The starting design is an 86-residue minibinder that lays its first helix across the enamine deaminase RidA from Actinomycetes, with its second and third helices touching the target on either side. All structures and binding outcomes described here come from computation, not measurement.

Target: MAVELSTPEGMFQPVPYHHVSVATGSRYVNVAGQIARDEHANKLAPGDLAAQLAHALRSTAKGLAGGGASFSDVVRLRFYVTGWEPAMYTDFMAGIESVVEELDIPQPLPPLSCIGVDYLFEPDVLVEVEAEALLD

Starting binder: NKKKKKAKKIYNKIYARLGFAYAYILGDDEKRLEKVEKKILKLIKEYIKSGGDKKKLEKLLKLFKEKAKDHKEGMQLYKKAMKIVN

Backbone model:
Amino acid sequence: MAVELSTPEGMFQPVPYHHVSVATGSRYVNVAGQIARDEHANKLAPGDLAAQLAHALRSTAKGLAGGGASFSDVVRLRFYVTGWEPAMYTDFMAGIESVVEELDIPQPLPPLSCIGVDYLFEPDVLVEVEAEALLD
Amino acid sequence: NKKKKKAKKIYNKIYARLGFAYAYILGDDEKRLEKVEKKILKLIKEYIKSGGDKKKLEKLLKLFKEKAKDHKEGMQLYKKAMKIVN
């Protein structure tokens, strides 16, 4: 196993993700930022943060698989959300929860950040997901 | 040891779902909270049937209680969970 996830004592918990990942390996797999688009560039789930996030995570899984990885190999997730406000937290977490079993994402998840931005690729895009993984 | 590995997997799912539940409590999302709460209570029953360490689960639930203590829905979830454990 290349990636170990943990939450050291004294850190804010329980949360649906681990605070720390420690990984050893020789192959670094990076997936470009994913947004709610299908393979034909059709817009998916306009106006729906939770649904867009679920779509983006599914696309991330495809990218990981293309690199020979899965979510079990992920050391770091980053989420960029347009117009982030605290009220969006429930939809953000619901999007993640909706696919954790489907995509076999570790529970708790790898370390993650949620970062507010002014704009992403196009006006309908509410969230973008980046993933970094490490393989032996 | 198959029982130990099964209990650990269930514990991790409870842990993660308590995190999701707290998000829904903060957002006053009653519908999503109801769904995740049912999942948590079911997982707690499965944890106990798997021979899981009740003291480890109680420690986790107490951490959740401390986090959610100012929220009626969080305290309600804690009480329902502890009723199953006890």

On helix 1, the binder's F20 rests against target P16, M93, I96 and E97, while its K13 and R17 pair with target E101. Helix 2 reaches target D91 and A94, and helix 3 meets the target loop around P14. Each mutant makes one or more swaps in the current lead, the best binder design so far.

## Mutant 1

Q: What do R17H and Y24S do in helix 1?

A: They are expected to hurt. Histidine loses arginine's salt bridge to target E101 and hydrogen bond to Q107. Serine gives up tyrosine's packing on the target helix and its hydrogen bond to E97. Either loss could be responsible.

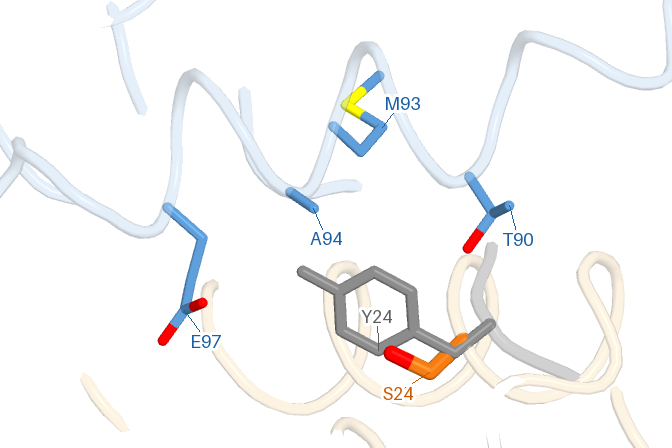
Y24S near target T90, M93, A94 and E97, with the old side chain gray, the new one orange and target residues blue. Only one of the repeated predictions is pictured each time, with dashes for its possible hydrogen bonds; the text goes by what most predictions agree on, which may be fewer bonds.

## Mutant 2

Q: How does Y24R fare alone?

A: It is predicted to bind far more weakly. Arginine forms a salt bridge with target E97 and touches M93 and A94, but loses T90. A flat ring probably suits this surface better than a flexible, charged chain.

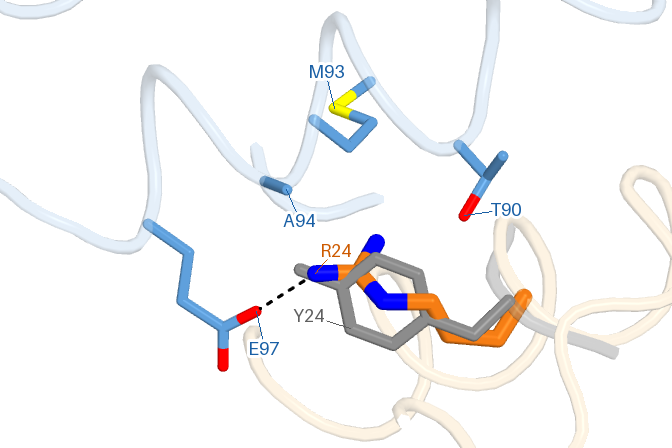
Y24R beside target T90, M93, A94 and E97.

## Mutant 3

Q: What about H71Y, in a binder loop?

A: The calculation sees little difference, so the lead stays. Neither side chain keeps a lasting contact with the target.

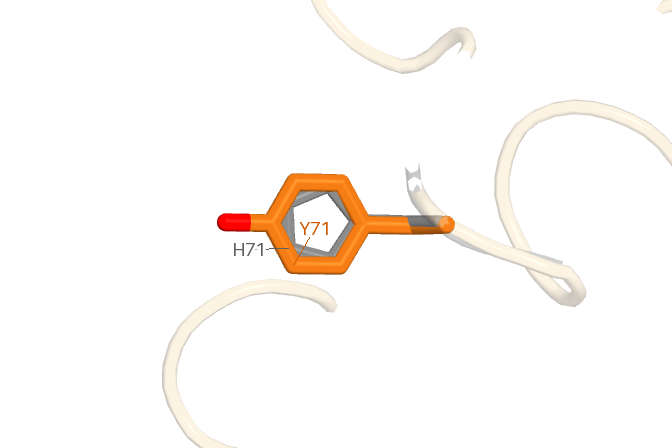
H71Y, with no target residue near enough to draw.

## Mutant 4

Q: What follows from D28G in a loop and K67M in helix 3?

A: The pair is favored by the calculation and becomes the current lead. Methionine drops lysine's hydrogen bond to the backbone of target P14 but lies against both F12 and P14, a plausible nonpolar match. Binder position 28 makes no lasting contact, yet glycine could ease the turn, so neither swap can claim the gain.

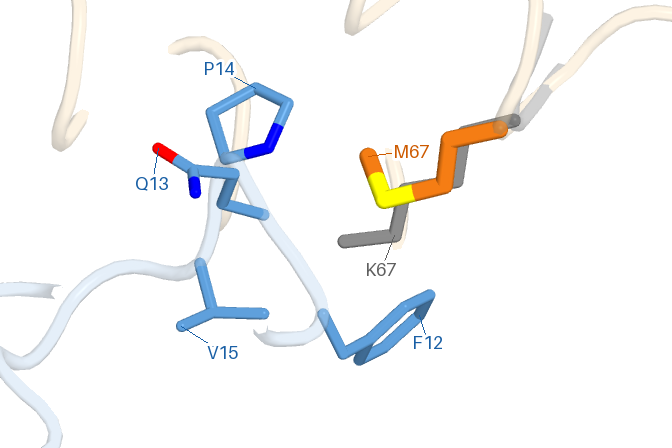
K67M beside target F12, Q13, P14 and V15.

## Mutant 5

Q: How does M67V compare at the same spot?

A: It is expected to be a weaker binder. Valine still meets target F12 but misses P14, as does the binder's L60. Reach seems to matter here as well as nonpolar character.

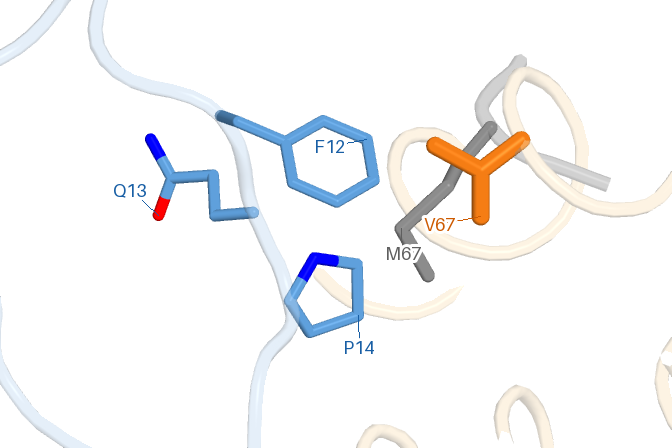
M67V near target F12, Q13 and P14.

## Mutant 6

Q: What happens with A23P in helix 1?

A: The mutant is inferior by the score. Both residues touch target Y89 and M93, so contacts do not explain it. Proline lacks a backbone amide hydrogen and may distort the helix.

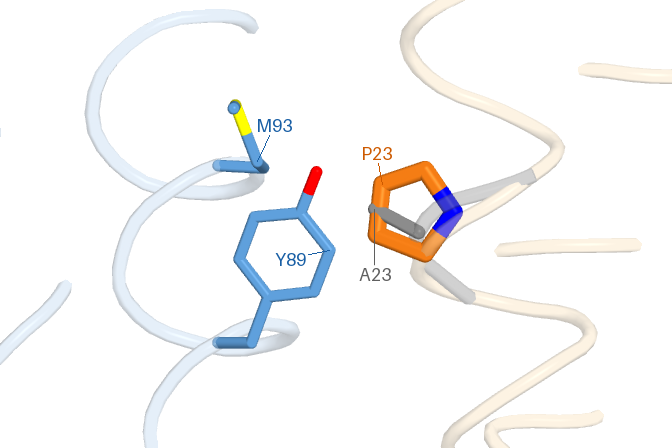
A23P beside target Y89 and M93.

## Mutant 7

Q: And L26F, near the end of helix 1?

A: Predicted binding is about the same, and leucine stays. Leucine rests on target Y89, whereas phenylalanine only grazes it, so the extra ring adds no evident packing.

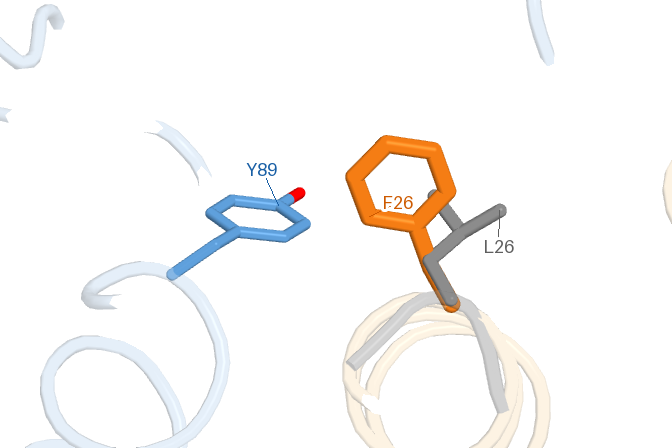
L26F next to target Y89.

## Mutant 8

Q: What does N12G do in helix 1?

A: This swap is expected to help, and it joins the lead. Asparagine leans on target P108, while glycine just brushes Q107 and P108. The binder's K39 also gains a salt bridge to target E97. Removing a side chain may let the helix settle more comfortably.

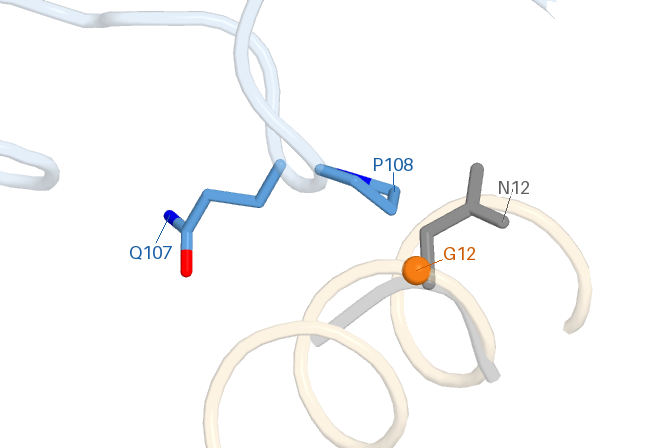
N12G beside target Q107 and P108.

## Mutant 9

Q: How do L18V, G19V and A23N in helix 1 fare with V36K in helix 2?

A: They are strongly disfavored by the calculation, which finds no reliable placement. In the lead, binder L18 and G19 lie by target P14, A23 meets target Y89 and M93, and V36 skims target E97. Crowding or misplaced polarity is plausible, but no swap is isolated.

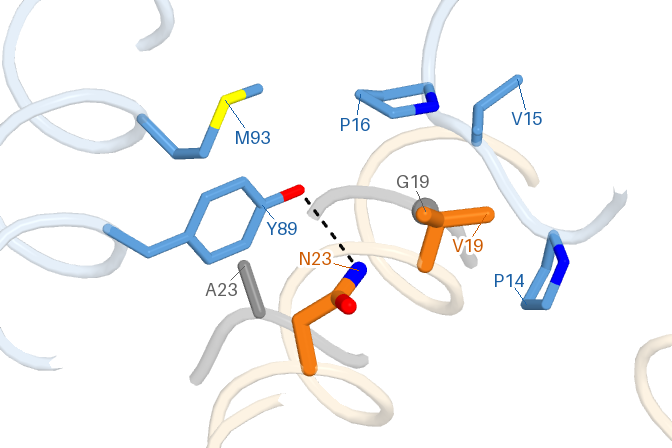
A23N and G19V with target P14, V15, P16, Y89 and M93.

## Mutant 10

Q: What about Y15M, Y24P and G27I in helix 1, plus K39R in helix 2?

A: Much weaker binding is predicted. Methionine keeps only target P108, losing Q13 and P14. Proline sheds nearly all of tyrosine's contacts, and arginine loses lysine's bridge to target E97. Isoleucine does settle on target T90, apparently too little compensation.

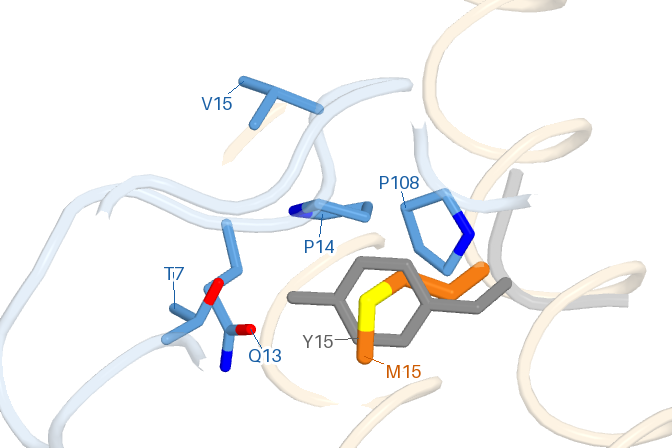
Y15M near target Q13, P14, V15 and P108.

## Mutant 11

Q: What is the effect of Y15T with R17Y in helix 1?

A: The score is roughly level, so neither is kept. Threonine holds target P14 and P108 but loses the hydrogen bond to Q13. The new tyrosine lies on target E97 and Q107 and replaces the E101 salt bridge with a hydrogen bond. The backbone of binder A23 and G27 now bonds to target T90, while binder D29 and K39 lose their polar links. Gains and losses seem to cancel.

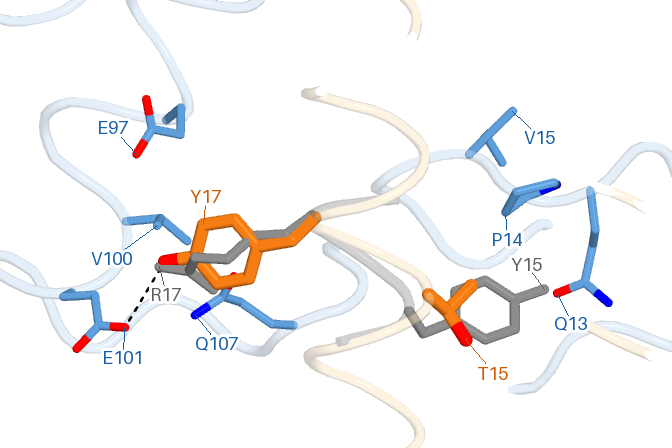
Y15T and R17Y with target Q13, P14, E97, E101 and Q107.

## Mutant 12

Q: How do A16L, A23F, R32K and M67Q, spread over three helices, turn out?

A: This mutant is far inferior by the score, and its position on the target is uncertain. The lead's alanines sit against target Q107, Y89 and M93, where larger groups may not fit. The other swaps could disturb arginine's bridge to target D91 and methionine's packing on target F12 and P14.

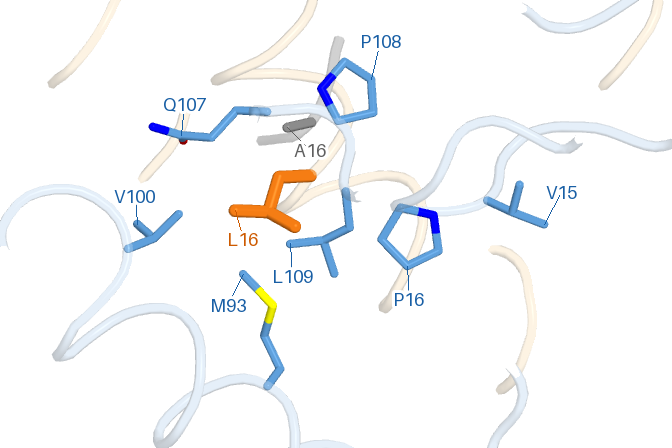
A16L among target P16, M93, V100, Q107 and P108.

## Mutant 13

Q: What comes of Y15L and F20N in helix 1?

A: The result is expected to be a much weaker binder, with no dependable bound structure. Tyrosine's hydrogen bond to target Q13 proves dispensable in mutant 11, so suspicion falls on replacing phenylalanine with a small polar group beside nonpolar target P16, M93 and I96. That swap is not tested alone.

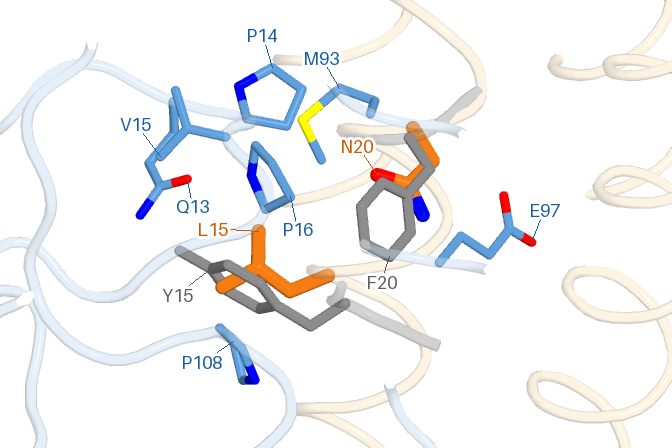
Y15L and F20N with target Q13, P14, P16, M93 and P108.

## Mutant 14

Q: And the helix 1 neighbors G12Q and K13S?

A: Together they are expected to hurt badly. Glutamine, like glycine, hardly meets target Q107 and P108. Serine loses lysine's salt bridge to target E101, and binder K39 loses its own to target E97. Weaker charge pairing is a likely contributor.

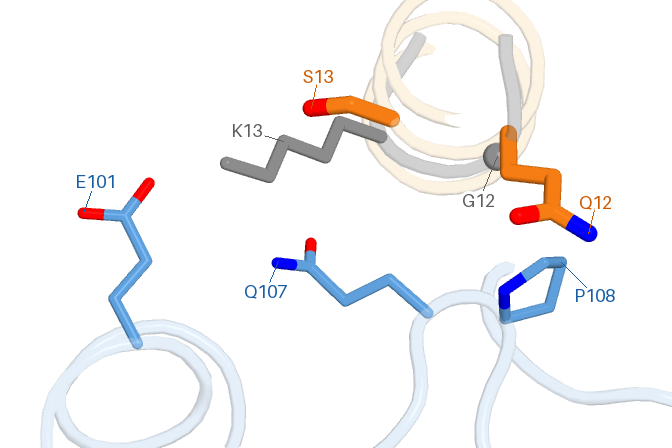
K13S and G12Q near target E101, Q107 and P108.

## Mutant 15

Q: What happens when Y15A accompanies Y24R?

A: The calculation heavily disfavors the pair and cannot place the binder with confidence. The lead's tyrosines hydrogen-bond to target Q13 and E97. Y24R is already costly in the starting design, so alanine's share is unclear.

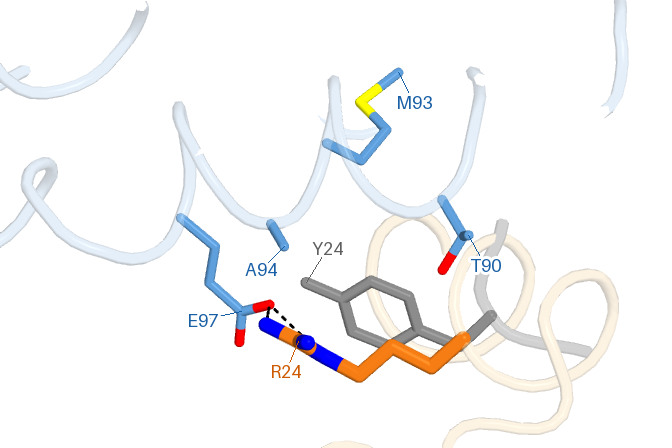
Y24R with target T90, M93, A94 and E97.

## Mutant 16

Q: What do G12S, K13I, A16V and F20I do along helix 1?

A: They are predicted to weaken binding greatly, leaving no trustworthy pose. Isoleucine can supply neither lysine's charge for target E101 nor phenylalanine's ring near target M93, and valine may crowd target Q107. These possible causes cannot be separated.

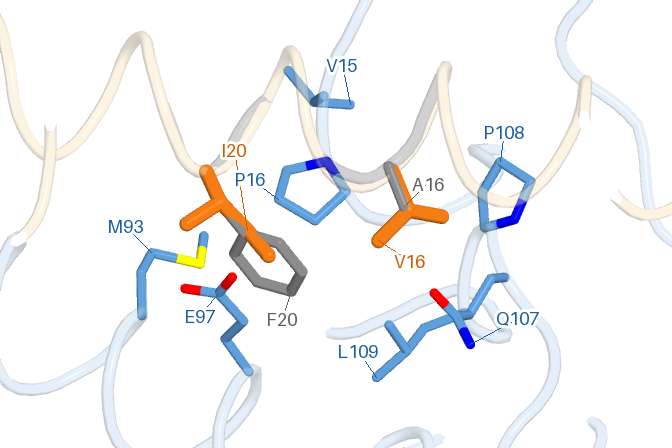
F20I and A16V, laid onto the earlier design's pose, near target P16, M93, E97 and Q107.

## Mutant 17

Q: How do A7I, Y15T, A16S and R17Y combine in helix 1?

A: This mutant is predicted to bind more tightly and becomes the lead. Binder T15 and Y17 repeat their contacts from mutant 11, and the backbone bonds to target T90 return. Since that pair alone is neutral, A7I or A16S appears to tip the balance. Binder position 7 has no lasting target contact, whereas serine keeps alanine's packing on target Q107, hydrogen-bonds to it and reaches target P16. Serine is the likelier cause, though it is not isolated.

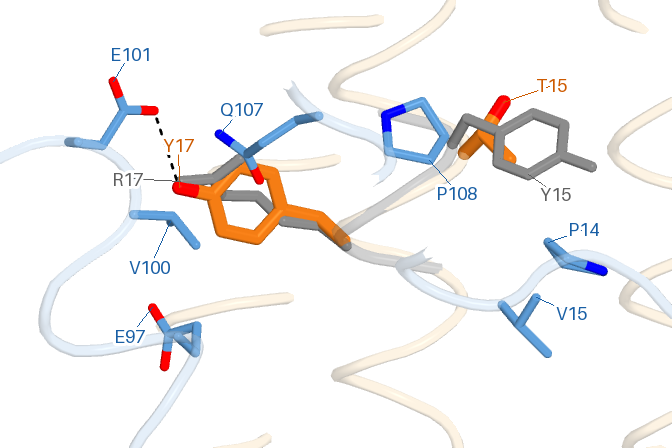
Y15T and R17Y with target P14, E97, E101, Q107 and P108.

## Mutant 18

Q: What does F64Y change in helix 3?

A: Very little by the score, so phenylalanine stays. Either ring rests on target P14, and the hydroxyl finds no target partner. Binder S16 picks up target P108 without clear benefit.

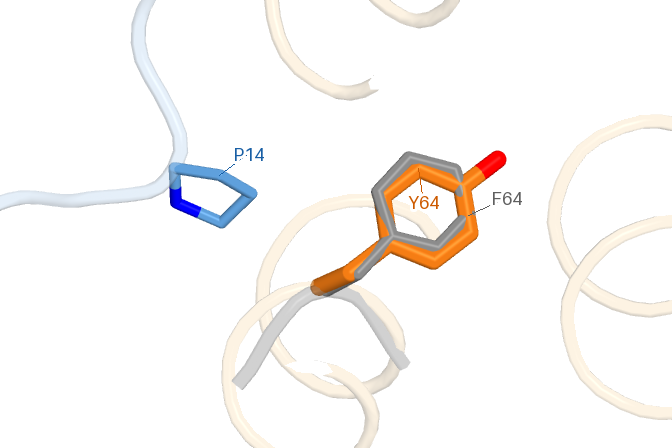
F64Y beside target P14.

## What the target wants

The best design is mutant 17, far superior to the start by the score and with a confidently modelled interface. It carries A7I, N12G, Y15T, A16S, R17Y, D28G and K67M.

Final binder: NKKKKKIKKIYGKITSYLGFAYAYILGGDEKRLEKVEKKILKLIKEYIKSGGDKKKLEKLLKLFKEMAKDHKEGMQLYKKAMKIVN

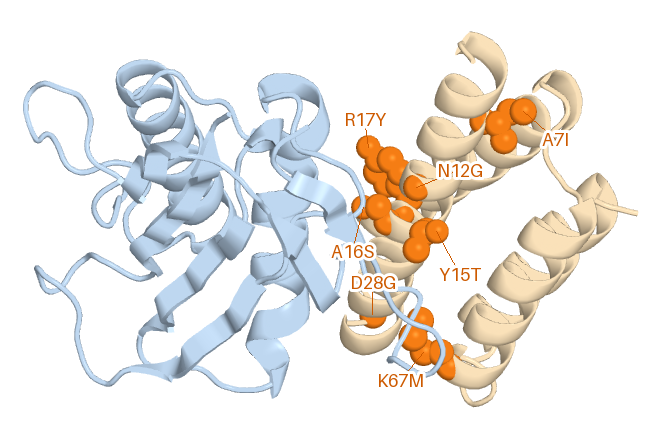
The final complex, with the target pale blue, the binder pale orange and side chains that differ from the start as orange spheres.

The predictions favor an interface carried by helix 1, with aromatic F20 on the target's P16, M93 and I96 patch and Y24 lying across target T90 and A94 while bonding to E97. They also favor small residues where this helix runs close to the target: glycine at 12, serine or alanine at 16, and alanine at 23.

Around that core, the preferred design answers target E101 with K13 and Y17, and target D91 with R32. Binder position 15 accepts tyrosine or, alongside Y17, threonine. On helix 3, a long nonpolar methionine at 67 suits target P14 better than valine does.

The predictions argue against proline within helix 1 and against replacing the binder's Y24, even with a complementary charge. Less certainly, because those swaps come in groups, they discourage bulk at binder positions 16, 19 and 23, and the loss of K13's charge or F20's ring.